# Antibody Fv variants against antibiotic biosynthesis monooxygenase

The target was antibiotic biosynthesis monooxygenase from Actinomycetes.

Target sequence: MISVLVGSSVAAENLEEVITVYEVLVAATLKEPGCVSYELLQLRDDRCELMLAERWLSQEHLDAHTRTDHFIEAMHKLETLEIAAPALIFNSAV

Starting Fv, numbered sequentially along each chain: VH: EVQLVESGGGLVQPGGSLRLSCAASGFTISGKFMNWVRQAPGKGLEWVGEIVNVDEVETTHYAESVKGRFTISRDDSKNSLYLQMNSLKTEDTAVYYCARMSTDVNPGDSDEENAAPWGQGTTVTVSS VL: DIVMTQTPLSLSVTPGQPASISCKSSQSFPAGFADRFLNWVLQKPGQSPQRLIYETSKRDSGVPDRFSGSGSGTDFTLKISRVEAEDVGVYYCMQLGKITTFGQGTKLEIK

This is the structural model for those sequences.
Amino acid sequence: MISVLVGSSVAAENLEEVITVYEVLVAATLKEPGCVSYELLQLRDDRCELMLAERWLSQEHLDAHTRTDHFIEAMHKLETLEIAAPALIFNSAV
Amino acid sequence: EVQLVESGGGLVQPGGSLRLSCAASGFTISGKFMNWVRQAPGKGLEWVGEIVNVDEVETTHYAESVKGRFTISRDDSKNSLYLQMNSLKTEDTAVYYCARMSTDVNPGDSDEENAAPWGQGTTVTVSS
Amino acid sequence: DIVMTQTPLSLSVTPGQPASISCKSSQSFPAGFADRFLNWVLQKPGQSPQRLIYETSKRDSGVPDRFSGSGSGTDFTLKISRVEAEDVGVYYCMQLGKITTFGQGTKLEIK
């Protein structure tokens, strides 16, 4: 079991489009083998600061996810719309 | 010791077929991304394809240059990877490597679990 | 398909001097995962390739700390702080993905 956090910042004028892209990505990703949870979060104090929170059964499941067409297409659209931080990947401690 | 050993290379005429094998030892290929990569004489590395197993669903991806002609398969009971090459062309002449080339490095795992081995290669020559 | 372009394609270095190899991708890596997809591989003369750097900047087991990787987006760099004779060979950047792509290679020689 691994957890992944990916933070990003979005200009206000891009926010609606970014949310739309993530809605498609989340819906498709939740159907993938080994996806335990997949959710886009907004910071309560700044709706333009986002966090994608993911849980996967294994590293292999995460790596397969990054090869899917829905992931690649979403990332391509997001490339010019958001500034993403490096992914943080966690083993379960408890 | 983690090792990959290719075999089955040889001389074949254009239009012919050949089957390469790759035997893994020191780690299990089950759950790993396994790849074929080739290198034409005096040239750089060219990815051929991958095989991935996710929740017992086996999928493959191929370079455009070999799609429809080459088939990757695996036999987990023999800890082995295969490359079936059909309709061979002279441009398929190369040394063929099998390799583990995934991003599944976990610092908490052993060096053996995190290894990215390449085999020594097996030579395929397609010539009249 | 993604094209990985390396510069220079050939490099001749005096022992003890630094070396730098650039790798440029034709497309930006997916946001947040860019550093996971980029590896550097070394093929020494007469040998099979071996992984040198994974996840853009992480050295594989047994790789000396004179090797360092950096970069983001489309621009990546491999640096050798002090070149030694054993560093000769061809260096490839590679992007892992549904389609895995290698750069053309950079041949490192000792002057």
């Amino acid at each position: 079991m691994i957890s992944v956090l990916v933070g990003s910042s979005v200009a206000a004028e891009n926010l609606e489009e970014v949310i739309t892209v993530y809605e498609v990505l989340v819906a498709a990703t939740l159907k993938e083998p080994g996806c335990v949870s997949y959710e886009l979060l907004q910071l309560r104090d700044d709706r333009c600061e986002l966090m994608l929170a993911e849980r996967w059964l294994s590293q292999e499941h995460l790596d397969a996810h990054t090869r899917t067409d829905h992931f690649i297409e979403a990332m391509h659209k997001l490339e010019t719309l958001e500034i993403a931080a490096p992914a943080l990947i966690f083993n379960s401690a408890v | 010791e983690v090792q990959l050993v290719e075999s089955g290379g040889g001389l074949v005429q254009p239009g012919g077929s050949l089957r390469l094998s790759c035997a893994a030892s020191g780690f299990t290929i089950s759950g790993k991304f396994m790849n074929w990569v080739r290198q034409a004489p005096g040239k750089g590395l060219e990815w051929v394809g991958e095989i991935v197993n996710v929740d017992e669903v086996e999928t493959t991806h191929y370079a455009e240059s070999v799609k429809g002609r080459f088939t990757i398969s695996r036999d987990d009971s023999k800890n082995s990877l295969y490359l079936q090459m059909n309709s061979l062309k002279t441009e398929d002449t190369a040394v063929y490597y099998c390799a583990r080339m995934s991003t599944d490095v976990n610092p908490g795992d052993s060096d053996e679990e995190n290894a990215a081995p390449w085999g020594q290669g097996t030579t395929v020559t397609v010539s009249s | 398909d993604i094209v990985m372009t390396q510069t220079p394609l050939s490099l001749s270095v005096t022992p003890g001097q630094p070396a730098s190899i650039s790798c440029k991708s034709s497309q930006s890596f997916p946001a947040g995962f860019a550093d996971r997809f980029l590896n550097w591989v070394l093929q020494k003369p007469g040998q099979s390739p071996q992984r040198l750097i994974y996840e853009t900047s992480k050295r594989d087991s047994g790789v000396p700390d004179r090797f360092s990787g950096s970069g983001s987006g489309t621009d990546f760099t491999l640096k050798i702080s002090r070149v030694e004779a054993e560093d000769v060979g061809v260096y490839y950047c590679m992007q892992l993905g549904k389609i895995t792509t290698f750069g053309q290679g950079t041949k490192l020689e000792i002057k």

All structures and binding effects described here were computed, and none was measured experimentally.

## 1. Heavy-chain V54->H

Heavy-chain V54, in CDR-H2, rested against target H61. In silico, the V54->H variant's affinity declined relative to the starting design, which remained the working design. The variant could not be placed reliably on the target, but a rigid, polar imidazole may have been a poor substitute for an aliphatic contact.

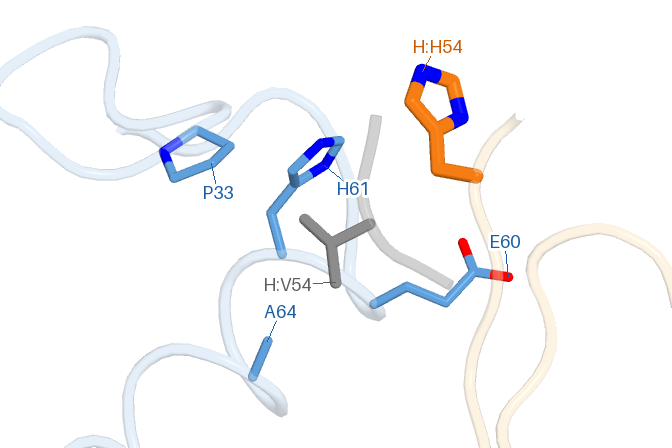
Heavy-chain V54->H laid onto the earlier pose near target P33, E60, H61 and A64, with the old side chain gray, the new one orange and target residues blue. These views use one predicted model apiece and draw its polar contacts as dashes; the text follows the consensus of the predictions, so the two can differ.

## 2. Light-chain G97->I

Light-chain G97, in CDR-L3, only grazed target R67. Predicted affinity following G97->I turned out lower, and the mutation was dropped. No dependable binding geometry emerged. A branched side chain might have crowded the space around target R67.

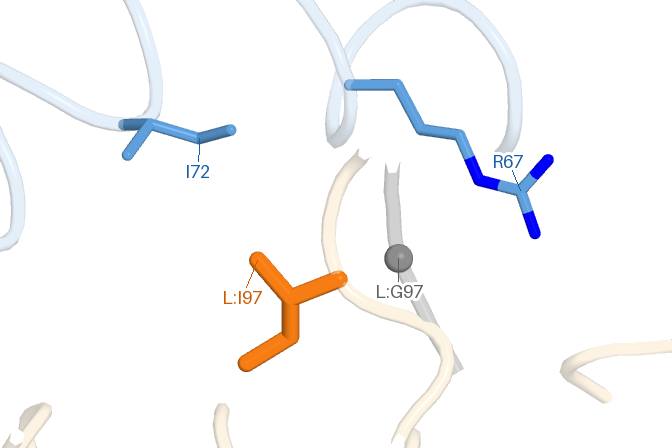
Light-chain G97->I with target R67 and I72.

## 3. Heavy-chain F33->W

Heavy-chain F33, in CDR-H1, lay against target D63, A64 and R67. In the F33->W variant, modelled recognition of the target was poorer than in the working design, so phenylalanine stayed. The new contacts were uncertain, though the larger indole may not have fitted against this helix.

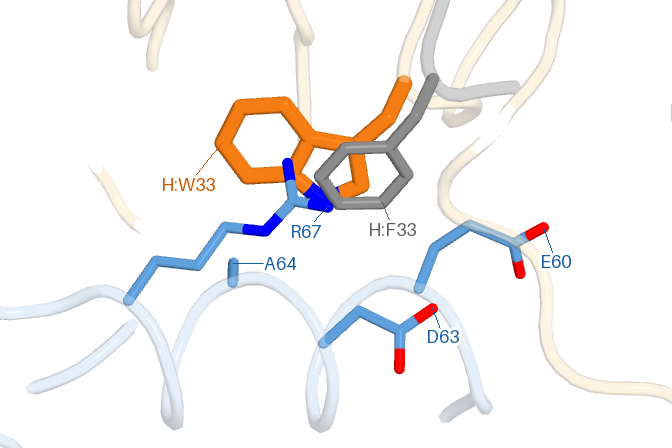
Heavy-chain F33->W with target E60, D63, A64 and R67.

## 4. Heavy-chain T103->Y

Heavy-chain T103, in CDR-H3, hydrogen-bonded to target D63. The computed binding outlook for T103->Y was likely negative, and threonine was kept. The modelled complex was too uncertain to interpret. Tyrosine carries its hydroxyl much farther from the backbone, which could have put the original bond out of reach.

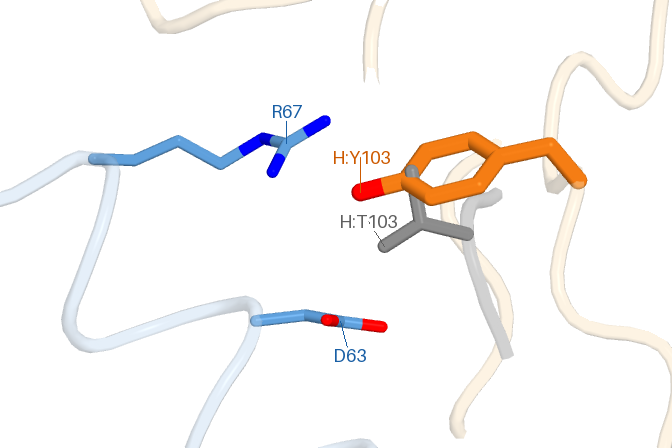
Heavy-chain T103->Y with target D63 and R67.

## 5. Heavy-chain D55->H

Heavy-chain D55, in CDR-H2, touched target P33 and H61 and hydrogen-bonded to the latter. In silico, the D55->H variant's affinity fell below that of the working design, and it was set aside. Its position on the target was unresolved. Histidine may have been unable to reproduce the carboxylate's hydrogen bond.

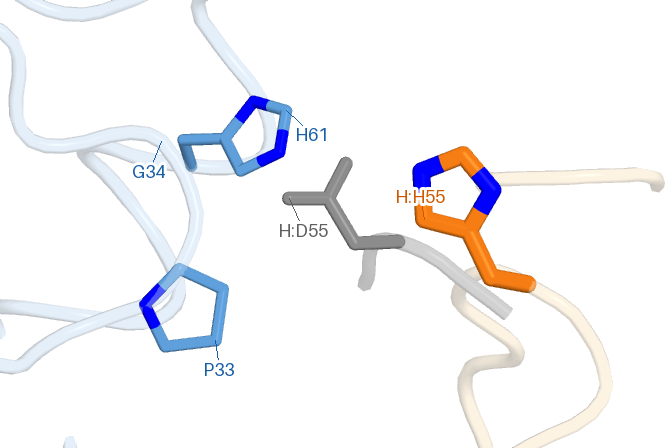
Heavy-chain D55->H laid onto the earlier pose, with target P33, G34 and H61.

## 6. Heavy-chain K32->F

Heavy-chain K32, in CDR-H1, made only marginal contact with target E60. Affinity following K32->F was predicted to be lower, so lysine was retained. There was no trustworthy pose to explain this. One possibility was the loss of a longer-range attraction between lysine and the acidic target residue.

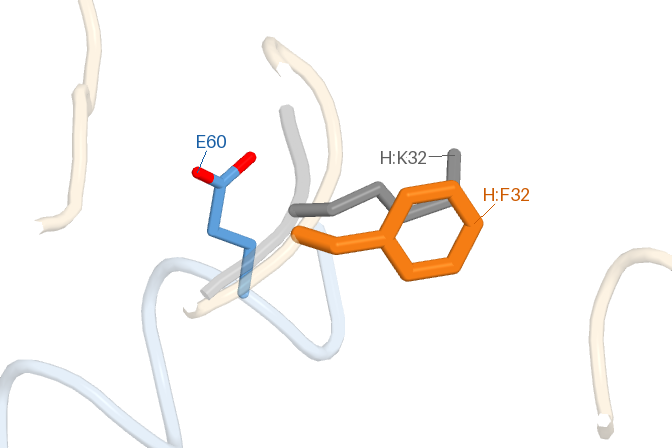
Heavy-chain K32->F with target E60.

## 7. Light-chain G97->D

This mutation put an acid in place of light-chain G97, at the fringe of target R67. In the G97->D variant, predicted recognition was poorer than in the working design, and glycine stayed. The complex was poorly defined, giving no evidence of a salt bridge. Since isoleucine had also fared worse, the loop may have needed glycine's small size or backbone freedom.

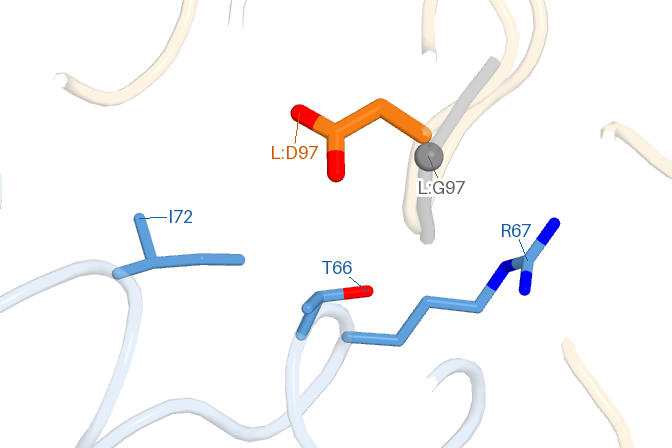
Light-chain G97->D with target T66, R67 and I72.

## 8. Heavy-chain K32->N

Heavy-chain K32, which skimmed target E60, was next changed to a small polar residue. The modelled binding outlook for K32->N was likely unfavorable, and the working design stood. Again the pose was unreliable. Asparagine and phenylalanine both removed a positive charge, which suggested that the charge mattered despite the slight contact.

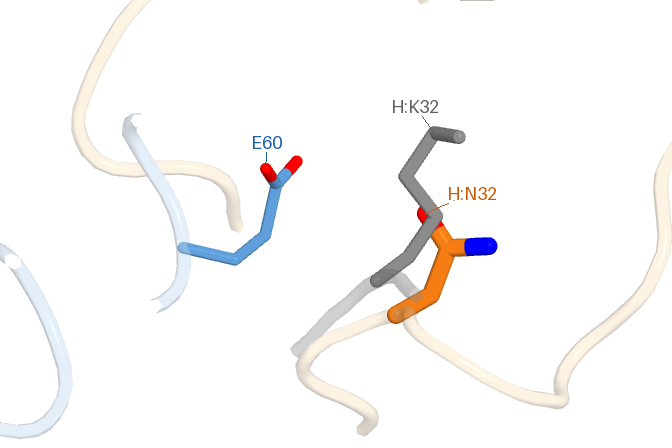
Heavy-chain K32->N with target E60.

## 9. Light-chain F33->M

Light-chain F33, in CDR-L1, sat among target V6, L62, F71 and A87. In silico, the F33->M variant's affinity was on par with the working design, and the mutation was not adopted.

Of those partners, methionine kept only target F71. Packing was also lost between light-chain S28 and target E79, and between light-chain K98 and target R67. The contacts did not explain why these losses were tolerated.

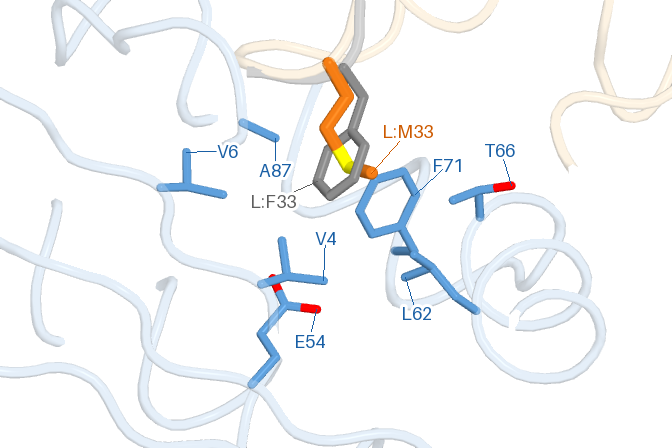
Light-chain F33->M with target V4, V6, E54, L62, T66, F71 and A87.

## 10. Heavy-chain V54->L

Heavy-chain V54, which leaned on target H61, was exchanged for a longer aliphatic residue. Predicted affinity following V54->L turned out far higher, and this variant became the working design.

Leucine reached both target E60 and H61, and heavy-chain R100 gained a salt bridge to E60. Heavy-chain D55 and light-chain S28 lost their packing against target H61 and E79, respectively, but kept their hydrogen bonds. The gain probably reflected fuller coverage of the helix together with the new ion pair. Given the histidine result, the added bulk apparently had to be flexible or nonpolar.

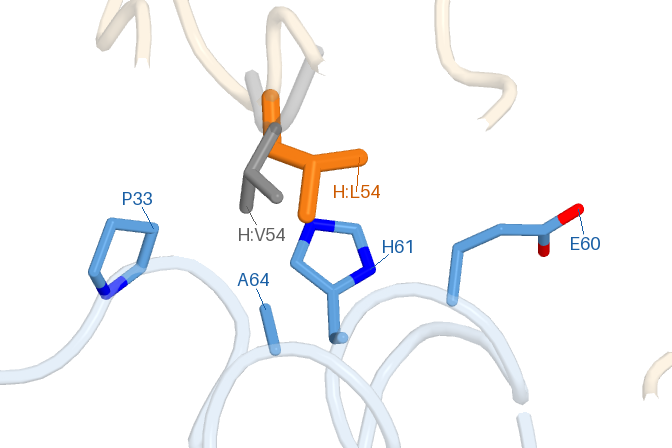
Heavy-chain V54->L with target P33, E60, H61 and A64.

## 11. Heavy-chain D55->M

In the new working design, heavy-chain D55 touched target P33 and hydrogen-bonded to target H61. In the D55->M variant, computed recognition was poorer, so aspartate was kept.

Methionine contacted target P33, L57 and H61, but the hydrogen bond was gone. Broader packing seemingly could not make up for that bond, and with histidine also worse, the position appeared to prefer a short, acidic acceptor.

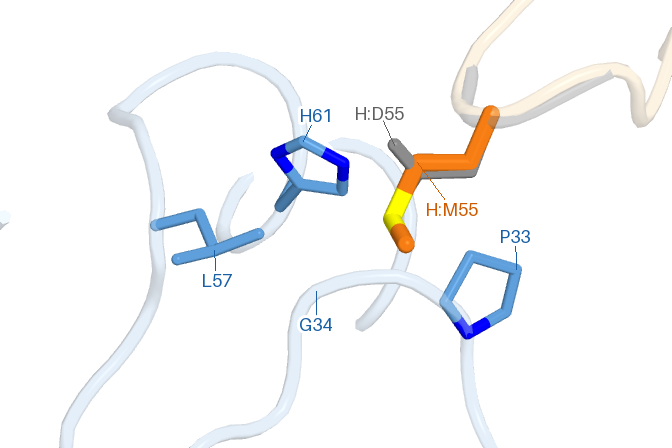
Heavy-chain D55->M with target P33, G34, L57 and H61.

## 12. Light-chain G32->R

Light-chain G32, in CDR-L1, formed a backbone-to-backbone hydrogen bond with target A87. The predicted binding outlook for G32->R was likely positive, and the mutation joined heavy-chain V54->L in the working design.

Arginine preserved the backbone bond, lay against target V6, F71 and M75, hydrogen-bonded to target Y22 and formed a salt bridge with target E82. Nearby, light-chain F33 gained contact with target T66, while light-chain P30 lost contact with target F71. Arginine probably suited the site because its aliphatic stem could cover nonpolar surface while its charged tip reached polar partners.

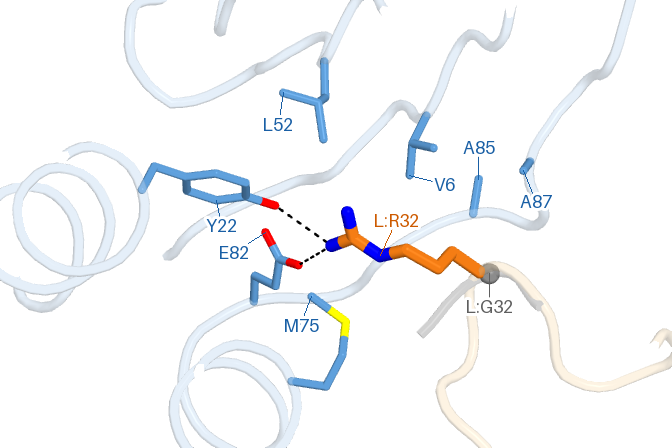
Light-chain G32->R with target V6, Y22, L52, M75, E82, A85 and A87.

## 13. Heavy-chain S102->A

Heavy-chain S102, in CDR-H3, had no persistent contact with the target. In silico, the S102->A variant's affinity roughly matched that of the working design, and serine stayed. Alanine also made no lasting contact, and light-chain F33 lost its packing against target L62. The serine hydroxyl seemed to contribute little.

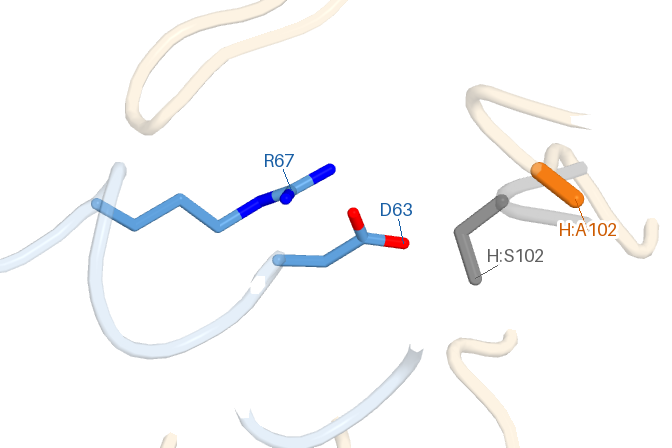
Heavy-chain S102->A with target D63 and R67.

## 14. Heavy-chain D104->F

Heavy-chain D104, in CDR-H3, rested against target Q59. Modelled affinity following D104->F came out higher, and the mutation was added to the working design.

Phenylalanine spread across target Q59, L62, D63, T66 and I89 and made a backbone hydrogen bond to Q59. Heavy-chain T103 gained a backbone hydrogen bond to target D63 and a hydrogen bond to target R67. In exchange, light-chain F33 and R36 lost contact with target L62 and I89, respectively, and heavy-chain E113 came near the like-charged target E60. Covering a partly hydrophobic patch, and removing an acid from an acidic neighborhood, probably outweighed those costs.

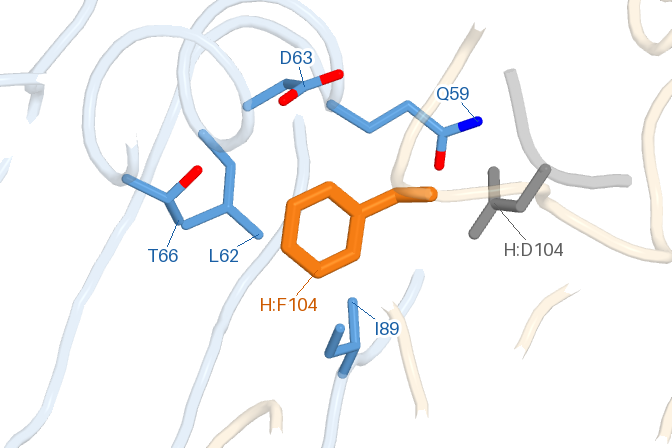
Heavy-chain D104->F, with the old binder laid onto the new pose, beside target Q59, L62, D63, T66 and I89.

## 15. Heavy-chain G31->N

Heavy-chain G31, in CDR-H1, just brushed target E60. In the G31->N variant, predicted recognition was about equal to that of the working design, which kept glycine. Asparagine remained equally peripheral, and the salt bridge from heavy-chain R100 to target E60 disappeared. That bridge may therefore have been only a small part of the earlier leucine gain.

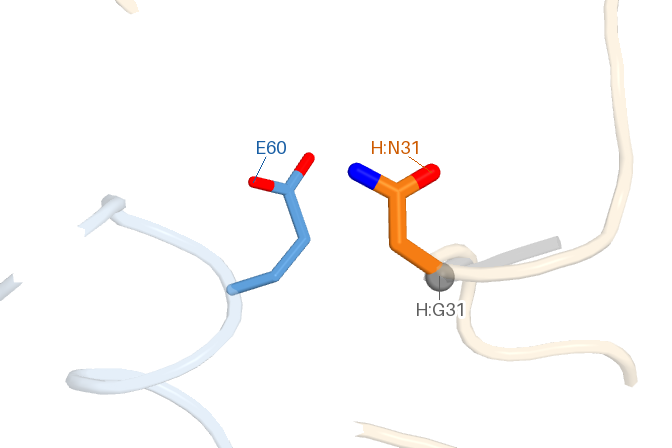
Heavy-chain G31->N with target E60.

## 16. Light-chain S28->G

Light-chain S28, in CDR-L1, hydrogen-bonded to target E79. The computed binding outlook for S28->G was likely neutral, and the mutation was not carried forward. Glycine made no stable target contact, while light-chain F33 regained target L62. Either the hydrogen bond was worth little or the recovered packing offset its loss.

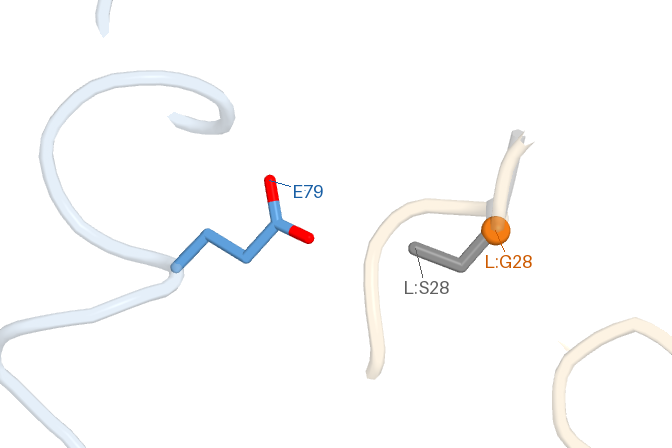
Light-chain S28->G with target E79.

## Final design and the target's preferences

The best design carried heavy-chain V54->L/D104->F and light-chain G32->R. It was predicted to bind far better than the starting Fv, and its interface was modelled with confidence.

Final sequence: VH: EVQLVESGGGLVQPGGSLRLSCAASGFTISGKFMNWVRQAPGKGLEWVGEIVNLDEVETTHYAESVKGRFTISRDDSKNSLYLQMNSLKTEDTAVYYCARMSTFVNPGDSDEENAAPWGQGTTVTVSS VL: DIVMTQTPLSLSVTPGQPASISCKSSQSFPARFADRFLNWVLQKPGQSPQRLIYETSKRDSGVPDRFSGSGSGTDFTLKISRVEAEDVGVYYCMQLGKITTFGQGTKLEIK

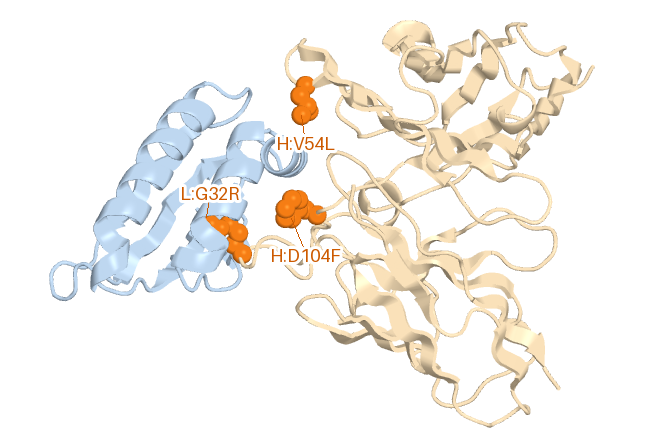
The whole final complex, with the target pale blue, the binder pale orange and side chains that differ from the start as orange spheres.

The predictions favored a heavy chain that followed the target helix from Q59 to R67. This meant aliphatic leucine at heavy-chain position 54 against target E60 and H61, and phenylalanines at heavy-chain positions 33 and 104. Short polar residues completed the fit, with heavy-chain D55 bonding to target H61 and heavy-chain T103 to target D63 and R67. Heavy-chain E50 and light-chain K98 formed salt bridges with target R67 and D69, respectively, although neither was varied.

On the light chain, the predictions favored arginine at position 32, crossing target V6, F71 and M75 to reach Y22 and E82. Light-chain position 33 accepted either hydrophobic residue tried, phenylalanine or methionine. Light-chain S28 and heavy-chain G31 and S102 each tolerated the one mutation tested.

The predictions disfavored larger rings at heavy-chain position 33, tyrosine in place of heavy-chain T103, histidine at heavy-chain position 54, loss of the charged heavy-chain K32 or D55, and a side chain at light-chain G97. Added size was favored where it reached more target surface while preserving existing hydrogen bonds.